# Nanobody mutations against a head decoration protein

The target is a head decoration protein from Gammaproteobacteria: MPVMTEPVHAGEFIVSEGNNSISRELVELAADLTLLPGTILGKNTSTDVYGPLDPAADTGLQMAAGVLWDHVTTDATGGEGVIIARLAEVDQELLVWPEGITDEQKTTAVSELTSLDIILRTGEQG

The starting nanobody, numbered sequentially like the target: DVQLQASGGGSVQAGGSLRLSCVASQNILSILFMGWYRQVPGSQRERVALIFEDQIRYAGSVEGRFTISRDNAKNSIYLQMNNLKPEDSAVYYCRAHRGRDYWGQGTQVTVSS

Computed backbone of the complex, before any changes:
């Protein structure tokens, strides 16, 4: 069960994940970002640099490729973050979507995350 | 929050070696990832090495010459710097990420030709 109240839990959106952090990757992030845990990310396929999911892009950022683990701020040179890249269940209500995303685009992104074995859950029943 | 104390800088001739240390005030297991950066006056801070669990990344300019490591019992990370070059001269800073970035004071490394 995810725990939302403890300040030491990066990844508050996590419901479950594989042992030994098999789900987590240290990745490079694009410049000039301020991102929250749970932000859905795409990957620029030419540079392998991650950034916020952008459904209008044609660089690879339009395809969901992971979920950001912890708060991150990057400067003009970019930065680094830890993502959930695979093999996890996540709380759908704690994910951070790009502004203006349509329901169809969201459905596509969910399918892309599912193909990475990142499963969105709607919360637990009592 | 996290306080970081970096040490181990100094002066060395080209081809020499130095080992930097960074001690964290918090239990290092509560820190998501850590690393080393360097900066010369008038330039942007440059990433040198990062460590997250068993995942390590190096700047291309130092790969094969520098090694980052972690000692959980001492709440420390290290940067072993071998085959030093004059262009490695900089102030080296320790970084820790836990919800935000925390930075150490820095330690000067000077490599003379």
């Amino acid at each position: 069960m995810p725990v939302m109240t403890e300040p030491v839990h990066a990844g508050e959106f996590i419901v479950s994940e594989g042992n030994n952090s098999i789900s987590r990757e240290l990745v490079e992030l694009a410049a000039d970002l301020t991102l929250l845990p749970g932000t859905i990310l795409g990957k620029n396929t030419s540079t392998d640099v991650y950034g916020p999911l952008d459904p209008a892009a044609d660089t690879g950022l339009q395809m969901a490729a992971g979920v950001l683990w912890d708060h991150v701020t990057t400067d003009a040179t970019g930065g680094e973050g830890v993502i959930i890249a695979r093999l996890a269940e996540v709380d759908q209500e704690l994910l951070v979507w790009p502004e203006g995303i349509t329901d169809e685009q969201k459905t596509t992104a969910v399918s892309e995350l599912t193909s990475l074995d990142i499963i969105l859950r709607t919360g637990e029943q009592g | 929050d996290v306080q970081l104390q970096a040490s181990g800088g100094g002066s060395v001739q080209a081809g020499g070696s130095l080992r930097l240390s960074c001690v964290a005030s918090q239990n290092i297991l509560s820190i998501l990832f850590m690393g080393w950066y360097r900066q010369v006056p008038g330039s942007q801070r440059e990433r040198v090495a990062l460590i997250f669990e068993d995942q390590i990344r190096y700047a291309g300019s130092v790969e094969g010459r520098f090694t980052i490591s972690r000692d959980n019992a001492k709440n420390s990370i290290y940067l072993q710097m071998n085959n030093l070059k004059p262009e490695d001269s900089a102030v080296y800073y320790c970084r820790a990420h836990r919800g935000r970035d925390y930075w150490g004071q820095g330690t000067q490394v000077t490599v003379s030709s």

All structures and binding outcomes here are computed predictions, with no experiment behind them.

## Candidate 1: L32F, F33Y, R95P

In the binder's CDR1, Leu32 rests on target Trp69, Asp70 and Val82, and Phe33 on target Leu26, Glu80 and Val82. Arg95, in CDR3, forms a salt bridge with target Glu80. Scoring L32F, F33Y and R95P together suggests much poorer binding than the starting design.

No reliable complex emerges. Larger rings may crowd the surface, while proline removes a charge and constrains the base of CDR3, but these effects cannot be separated.

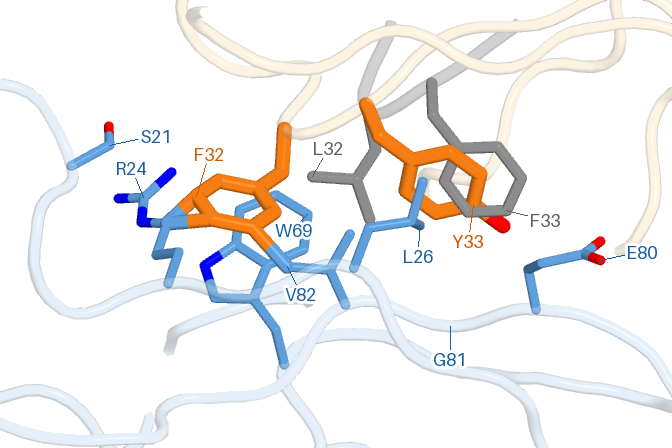
F33Y and L32F near target Leu26, Trp69, Glu80 and Val82, with old side chains gray, new ones orange and target residues blue. Each close-up shows one of several predicted models, with close polar atoms joined by dashes; some don't hold up in repeat predictions, and the text doesn't count them.

## Candidate 2: L32N, R98D

L32N makes the binder's contact with target Trp69, Asp70 and Val82 polar, and R98D reverses a CDR3 charge that only grazes target Asp70. Against the starting design, predicted binding is judged far worse.

Asn32 hydrogen bonds to target Asp70, but both it and binder Phe33 lose target Val82. Asp98 puts a negative charge near target Asp70, so repulsion may add to the cost of lost packing.

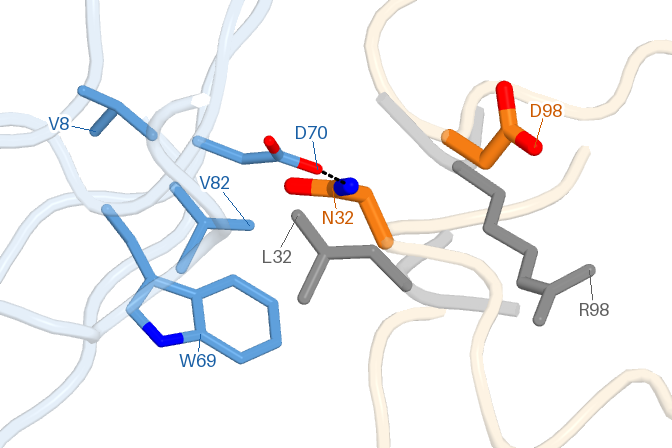
L32N and R98D with target Trp69, Asp70 and Val82.

## Candidate 3: F52L, E53D

Both mutations shorten CDR2 side chains. Phe52 covers target Arg24, Leu26 and Val82, and Glu53 hydrogen bonds to target Ser21. The predicted verdict is a loss against the starting design.

Asp53 keeps the hydrogen bond, whereas Leu52 no longer reaches target Arg24. Reduced coverage of that strand is the likelier cause.

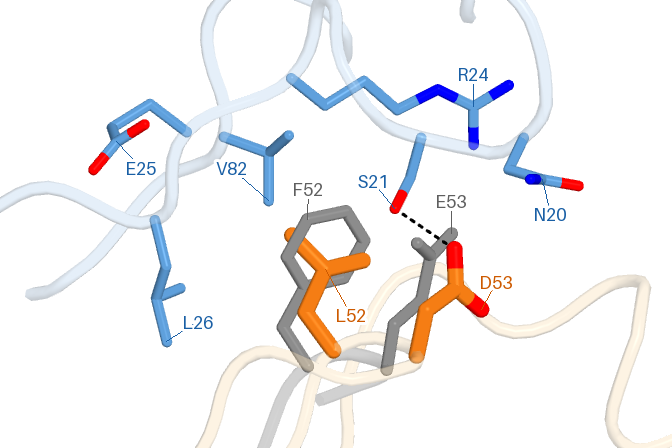
F52L and E53D with target Ser21, Arg24, Leu26 and Val82.

## Candidate 4: L32Y, F52G, R95Y

Tyrosines replace binder Leu32, beside target Trp69, and Arg95, paired with target Glu80. Glycine replaces the Phe52 ring over target Arg24, Leu26 and Val82. The modelled complex appears much less stable than the starting one.

Its binding pose is uncertain. Removing a hydrophobic side chain and a salt bridge while adding bulk offers several possible explanations.

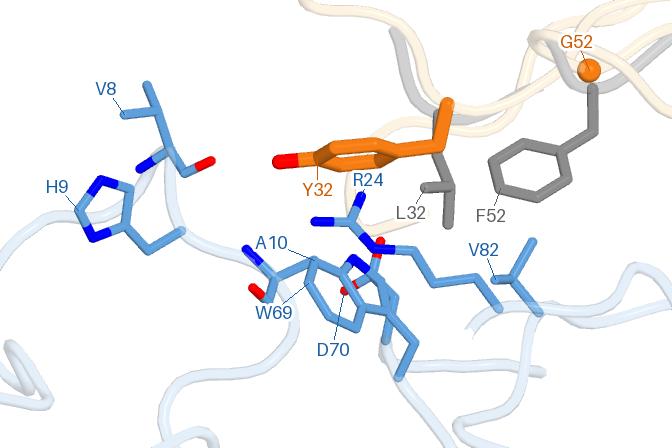
L32Y and F52G laid onto the earlier design's pose, with target Arg24, Trp69, Asp70 and Val82.

## Candidate 5: L32D, R98S

L32D puts an acid where leucine meets target Trp69, Asp70 and Val82, and R98S removes the arginine skirting target Asp70. The target is expected to be bound better than by the starting design, making this the current lead.

Asp32 hydrogen bonds to target Trp69, despite lying near the like charge of target Asp70. Ser98 makes little contact. Binder Gln55 and His97 gain packing on target Glu25 and Val72 respectively, while binder Phe33 loses target Val82 and binder Arg57 stops packing on target Leu26. Candidate 2 also gains the Val72 contact, so the Trp69 bond, or having no acid at binder position 98, more plausibly explains the difference.

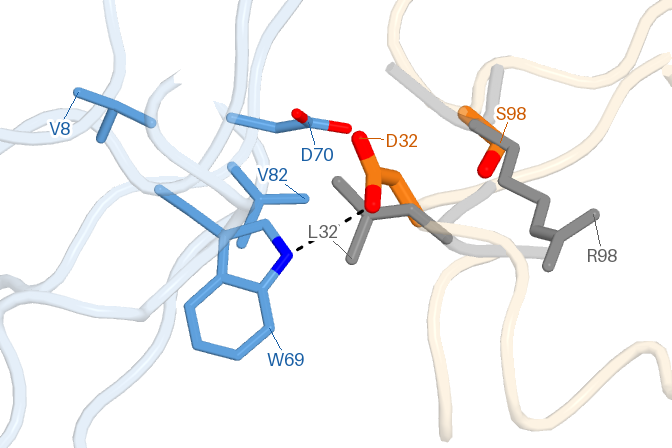
L32D and R98S with target Trp69, Asp70 and Val82.

## Candidate 6: D32Y, Q55W, G99N

Each mutated binder residue makes a hydrogen bond: Asp32 to target Trp69, Gln55 in CDR2 to the backbone of target Arg24 and Leu26, and Gly99 in CDR3, through its own backbone, to target Asp70. Compared with the current lead, the mutations are predicted to reduce affinity sharply.

The binder finds no convincing placement. Tryptophan cannot both donate and accept hydrogen bonds as glutamine's amide does, which may matter along a target strand.

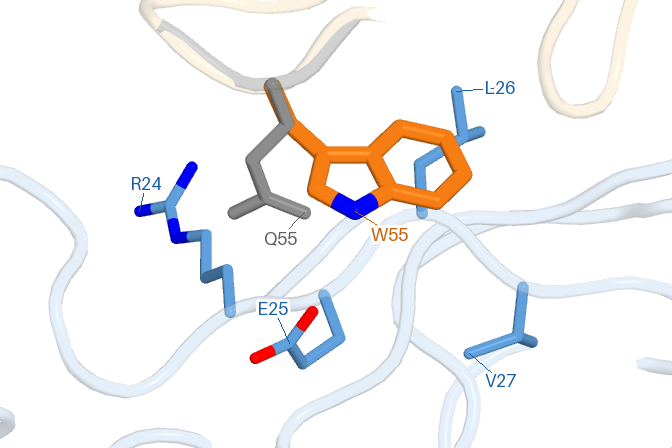
Q55W laid onto the earlier design's pose, with target Arg24, Glu25 and Leu26.

## Candidate 7: L50M, R95W, G99S

Leu50, in CDR2, lies against target Leu26 and Glu80. Binder Arg95 pairs with that same glutamate, and Gly99 bonds to target Asp70. Scoring the three mutations suggests far poorer binding than the current lead.

No dependable pose is available to interpret. Exchanging a positive charge for a bulky ring beside target Glu80 is a plausible cause, though it is not isolated.

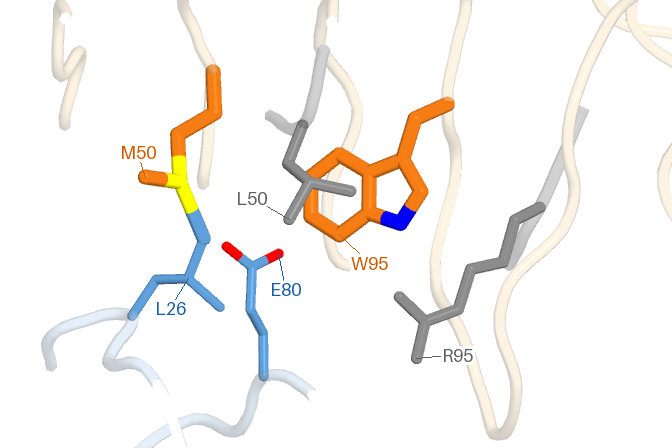
L50M and R95W with target Leu26 and Glu80.

## Candidate 8: F33I, L50V

Binder Phe33 and Leu50 both contact target Leu26 and Glu80, and both become smaller, beta-branched residues. Predicted binding is judged worse than the current lead's.

Val50 keeps its partners, while Ile33 trades target Glu80 for Gly81 and Val82. A few contacts form elsewhere, but binder Asp32 and His97 lose packing and binder Arg57 loses a hydrogen bond to the target Leu26 backbone. The smaller residues may seat the binder differently.

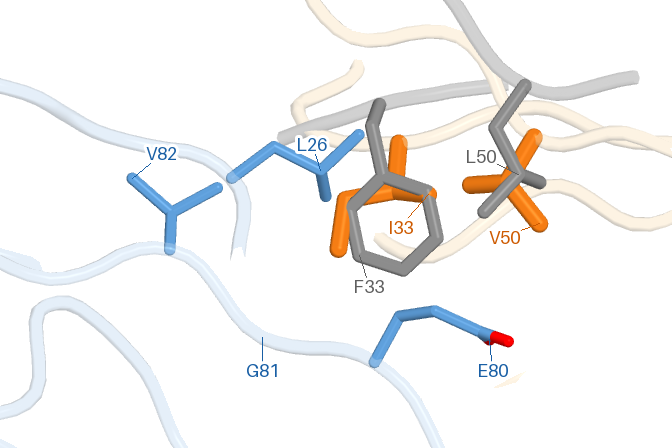
F33I and L50V with target Leu26, Glu80, Gly81 and Val82.

## Candidate 9: D32E, S98N, G99P

These mutations lengthen the binder acid bonded to target Trp69, enlarge Ser98 at the edge of target Asp70, and replace Gly99, whose backbone bonds to Asp70. The predicted verdict is a large loss against the current lead.

Glu32 loses the Trp69 bond yet stays near the target's negative charge. Asn98 has no lasting contact, and Pro99, lacking a backbone NH, only brushes target Asp70 and His71. The lost hydrogen bonds probably account for much of the decline.

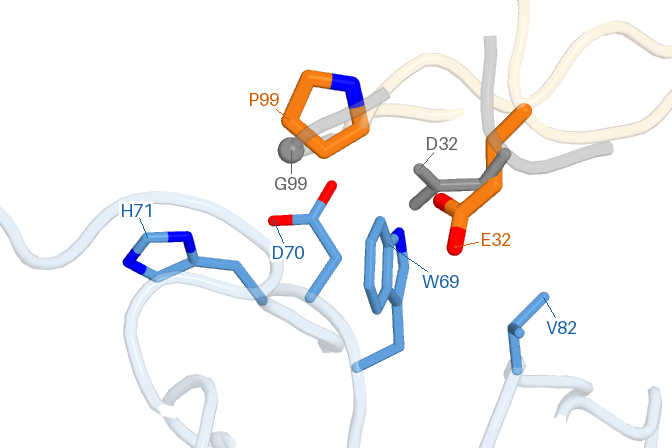
D32E and G99P with target Trp69, Asp70, His71 and Val82.

## Candidate 10: L50S, F52M, E53D

In CDR2, Leu50 touches target Leu26 and Glu80, Phe52 spans target Arg24, Leu26 and Val82, and Glu53 now only grazes target Ser21. With all three mutated, the modelled complex appears about as stable as the current lead, which is kept.

Ser50 hydrogen bonds to target Glu80 and Asp53 to target Ser21. Met52 retains phenylalanine's partners and adds target Glu25. Binder Arg57 takes over the Glu80 salt bridge from binder Arg95, and swaps its backbone bond to target Leu26 for packing. Gains and losses seem to cancel.

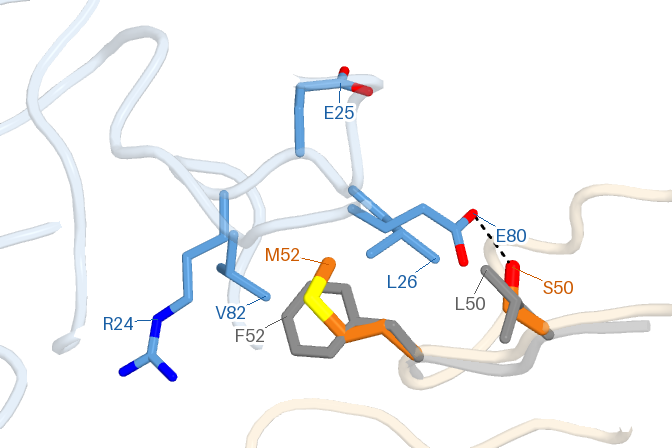
F52M and L50S with target Arg24, Glu25, Leu26, Glu80 and Val82.

## Candidate 11: F52L, R95D

Leucine replaces the binder ring over target Arg24, Leu26 and Val82, and aspartate replaces the arginine paired with target Glu80. The target is expected to be bound far worse than by the current lead.

Leu52 again misses target Arg24, Asp95 makes no stable contact, and binder Leu50 slips off target Leu26. The drop is steeper than in candidate 3, consistent with an added penalty for reversing the charge near Glu80.

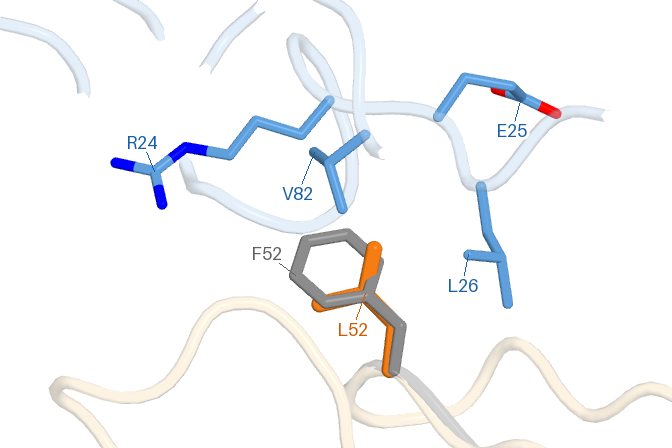
F52L with target Arg24, Glu25, Leu26 and Val82.

## Candidate 12: F33Q, F52I

Binder Phe33 and Phe52 share target Leu26, with the former also touching target Glu80 and the latter target Arg24 and Val82. Replacing both is predicted to reduce affinity greatly relative to the current lead.

The complex cannot be modelled with confidence. A polar glutamine and a shorter isoleucine probably leave too little hydrophobic cover for Leu26.

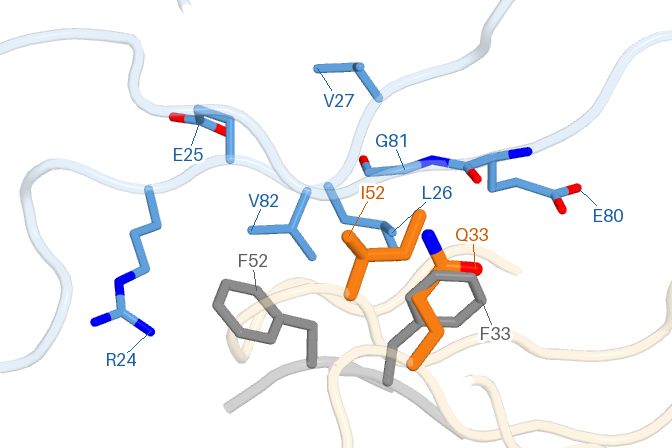
F33Q and F52I laid onto the earlier design's pose, with target Arg24, Leu26, Glu80 and Val82.

## Candidate 13: F33V, L50E

F33V shrinks one binder residue lying on target Leu26 and Glu80, and L50E makes the other acidic. Scoring the pair suggests much poorer binding than the current lead.

No trustworthy pose results. Glu50 would bring a negative charge beside target Glu80, while Val33 would offer less packing surface.

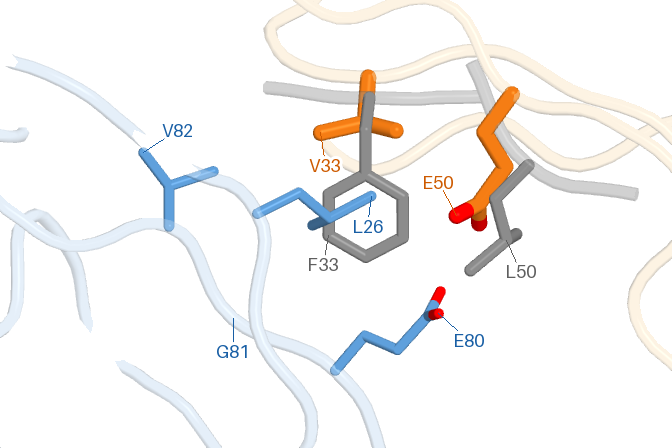
F33V and L50E with target Leu26 and Glu80.

## Candidate 14: L29S, L50S, R95K

Leu29, in CDR1, has no persistent target contact. Binder Leu50 touches target Leu26 and Glu80, and Arg95 pairs with Glu80. Predicted binding is judged better than the current lead's, so all three mutations carry forward.

Ser50 hydrogen bonds to target Glu80, while neither Ser29 nor Lys95 holds a target contact. Binder Arg57 pairs with Glu80 and packs on target Leu26, giving up its backbone bond there, and framework Arg47 loses its salt bridge to target Glu28. The same Arg57 shift accompanies L50S in candidate 10, suggesting that serine makes room for it. That candidate is only neutral, so the gain cannot be assigned to serine alone.

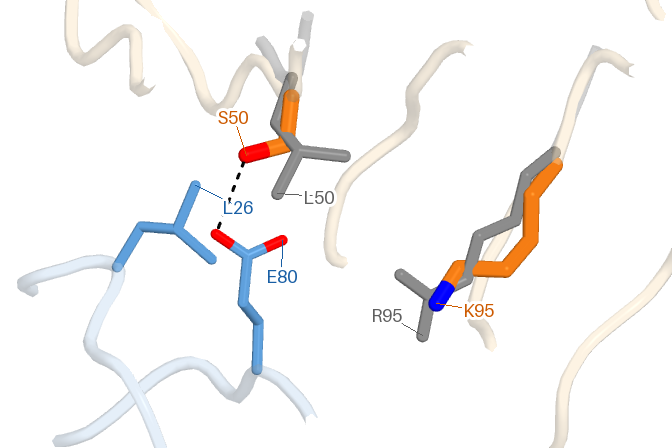
L50S and R95K with target Leu26 and Glu80.

## Candidate 15: F33I, G99T

Isoleucine replaces binder Phe33 on target Leu26 and Glu80, and threonine replaces Gly99, which bonds to target Asp70. The predicted verdict is a loss against the current lead.

Thr99 keeps the backbone bond, adds a side-chain bond to Asp70 and packs on target His71. As in candidate 8, Ile33 shifts from target Glu80 to Gly81 and Val82, and binder Asp32 stops packing on Asp70. That recurrence makes F33I the likelier cause.

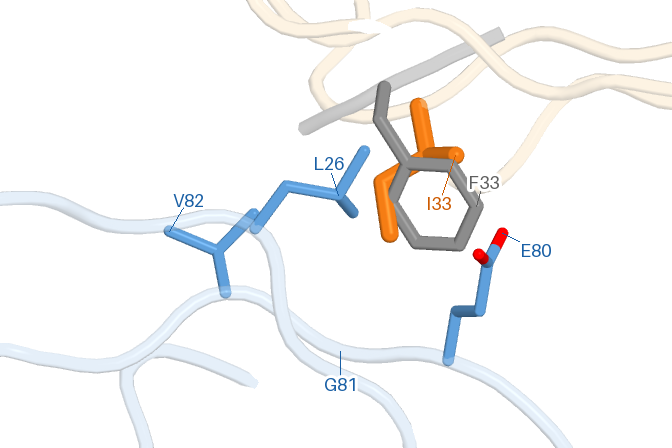
F33I with target Leu26, Glu80, Gly81 and Val82.

## Candidate 16: F33I, S98E, G99W

The binder's Phe33, on target Leu26 and Glu80, changes along with Ser98 and Gly99, which respectively graze and bond to target Asp70. The modelled complex appears far less stable than the current lead.

Ile33 shifts as before. Glu98 and Trp99 only skim target Asp70 and His71, the backbone bond disappears, and binder Asp32 loses its bond to target Trp69. An extra acid and a very large ring may disturb the fit against this acidic loop.

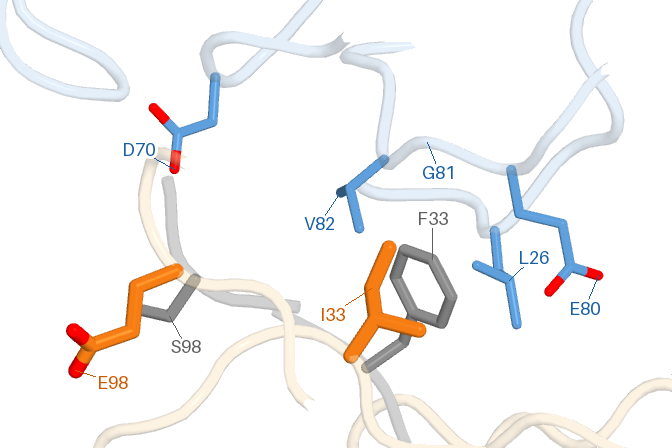
F33I and S98E with target Leu26, Asp70, Glu80 and Val82.

## Candidate 17: D32I, H97Y, S98R

Binder Asp32 bonds to target Trp69, His97 in CDR3 bonds to the target His71 backbone and touches target Val72, and Ser98 grazes target Asp70. After these mutations, the target is expected to be bound much worse than by the current lead.

Ile32 merely packs on Trp69, and Arg98 finds no steady partner. Tyr97 keeps the His71 bond and adds one to Asp70, but it leaves Val72, and binder Gly99 loses its own Asp70 bond. New contacts elsewhere apparently fail to compensate.

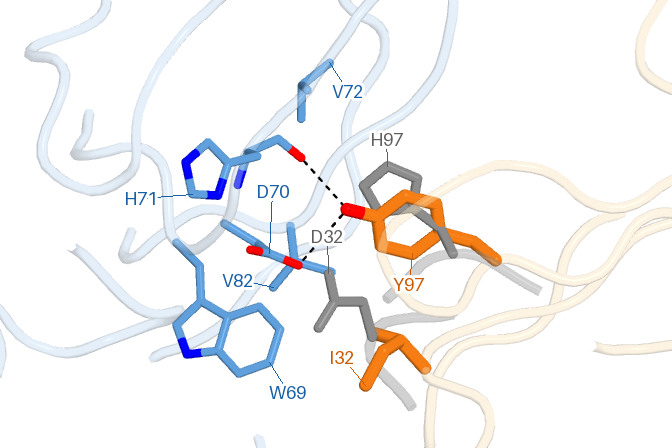
D32I and H97Y with target Trp69, Asp70, His71 and Val72.

## Candidate 18: R57Y, G99R

Arg57, in CDR2, packs on target Leu26 and forms salt bridges with target Glu28 and Glu80, while binder Gly99 bonds to target Asp70. Compared with the current lead, the pair of mutations is predicted to reduce affinity steeply.

Arg99 retains the backbone bond and engages target His71. Tyr57 stays on Leu26 and bonds to its backbone, but cannot form salt bridges. Losing them is the likely cost, even though binder Arg47 regains Glu28 and binder Tyr37 bonds to Glu80.

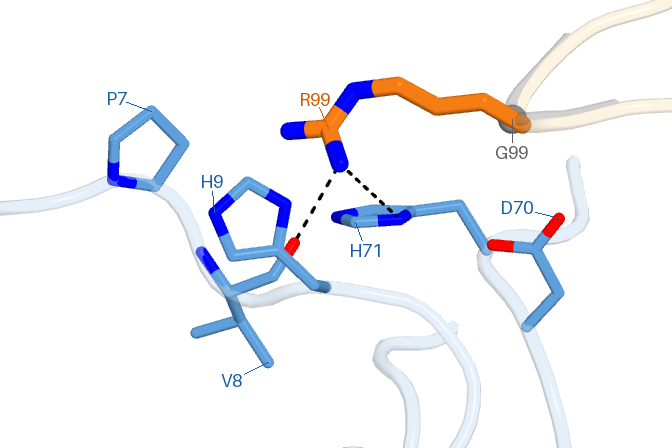
G99R with target Asp70 and His71.

## Candidate 19: F52M, I56T, G99Y

Binder Phe52 covers target Arg24, Leu26 and Val82, Ile56 in CDR2 has no consistent target contact, and Gly99 bonds to target Asp70. Scoring these mutations suggests better binding than the current lead, and all three are kept.

Met52 again adds target Glu25, while Thr56 stays out of contact. Tyr99 preserves the backbone bond and packs on target His71. Binder Asp32 gains packing on target Trp69, though binder His97 leaves target Val72. Broader packing with the hydrogen bonds intact plausibly explains the gain, but no mutation is isolated.

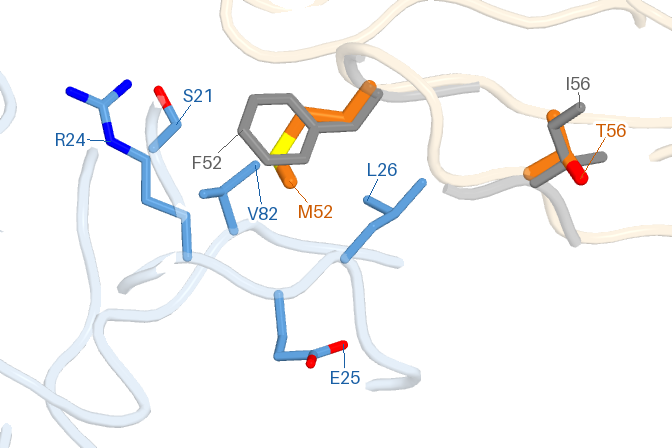
F52M and I56T with target Arg24, Glu25, Leu26 and Val82.

## The resulting design and what the target wants

Candidate 19 is the best design overall. It carries L29S, L32D, L50S, F52M, I56T, R95K, R98S and G99Y, and is predicted to bind far better than the start, with a confidently modelled interface.

Its sequence: DVQLQASGGGSVQAGGSLRLSCVASQNISSIDFMGWYRQVPGSQRERVASIMEDQTRYAGSVEGRFTISRDNAKNSIYLQMNNLKPEDSAVYYCKAHSYRDYWGQGTQVTVSS

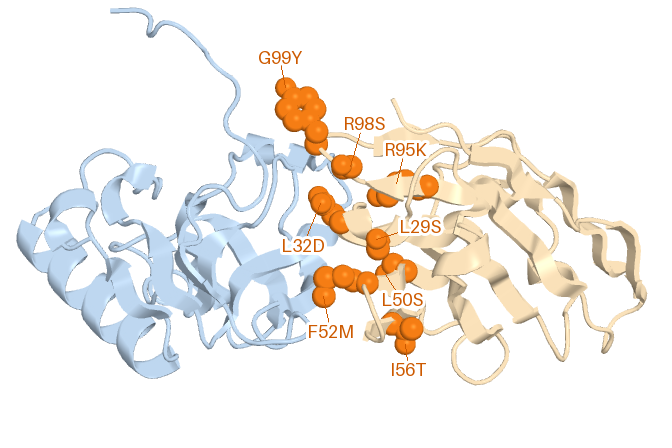
The whole final complex, with the target pale blue, the binder pale orange and side chains that differ from the start as orange spheres.

Around target Leu26 and Val82, the predictions favor broad hydrophobic cover: phenylalanine at binder position 33, and methionine or phenylalanine at 52, long enough to reach target Arg24. Binder Gln55 supplies hydrogen bonds to the backbone of the same target strand.

At target Glu80, they favor positive charges and a small hydrogen bond donor, provided by binder Arg47, Arg57 and Ser50. Arg57 also reaches target Glu28. Binder position 95 fares well only as arginine or lysine, although it needs no direct contact in the best design.

Along the target loop from Trp69 to His71, they favor binder Asp32 bonded to Trp69, His97 bonded to the His71 backbone, and serine at 98. Position 99 should keep its backbone bond to target Asp70, as tyrosine does while also packing on His71.

The predictions disfavor replacing binder Phe33 or Arg57, and placing leucine, isoleucine or glycine at 52. They also disfavor aromatics at 32 or 95, acids at 50, 95 or 98, and proline at 95 or 99. Every candidate combines mutations, so each of these preferences is an inference, strongest where the same contact change recurs.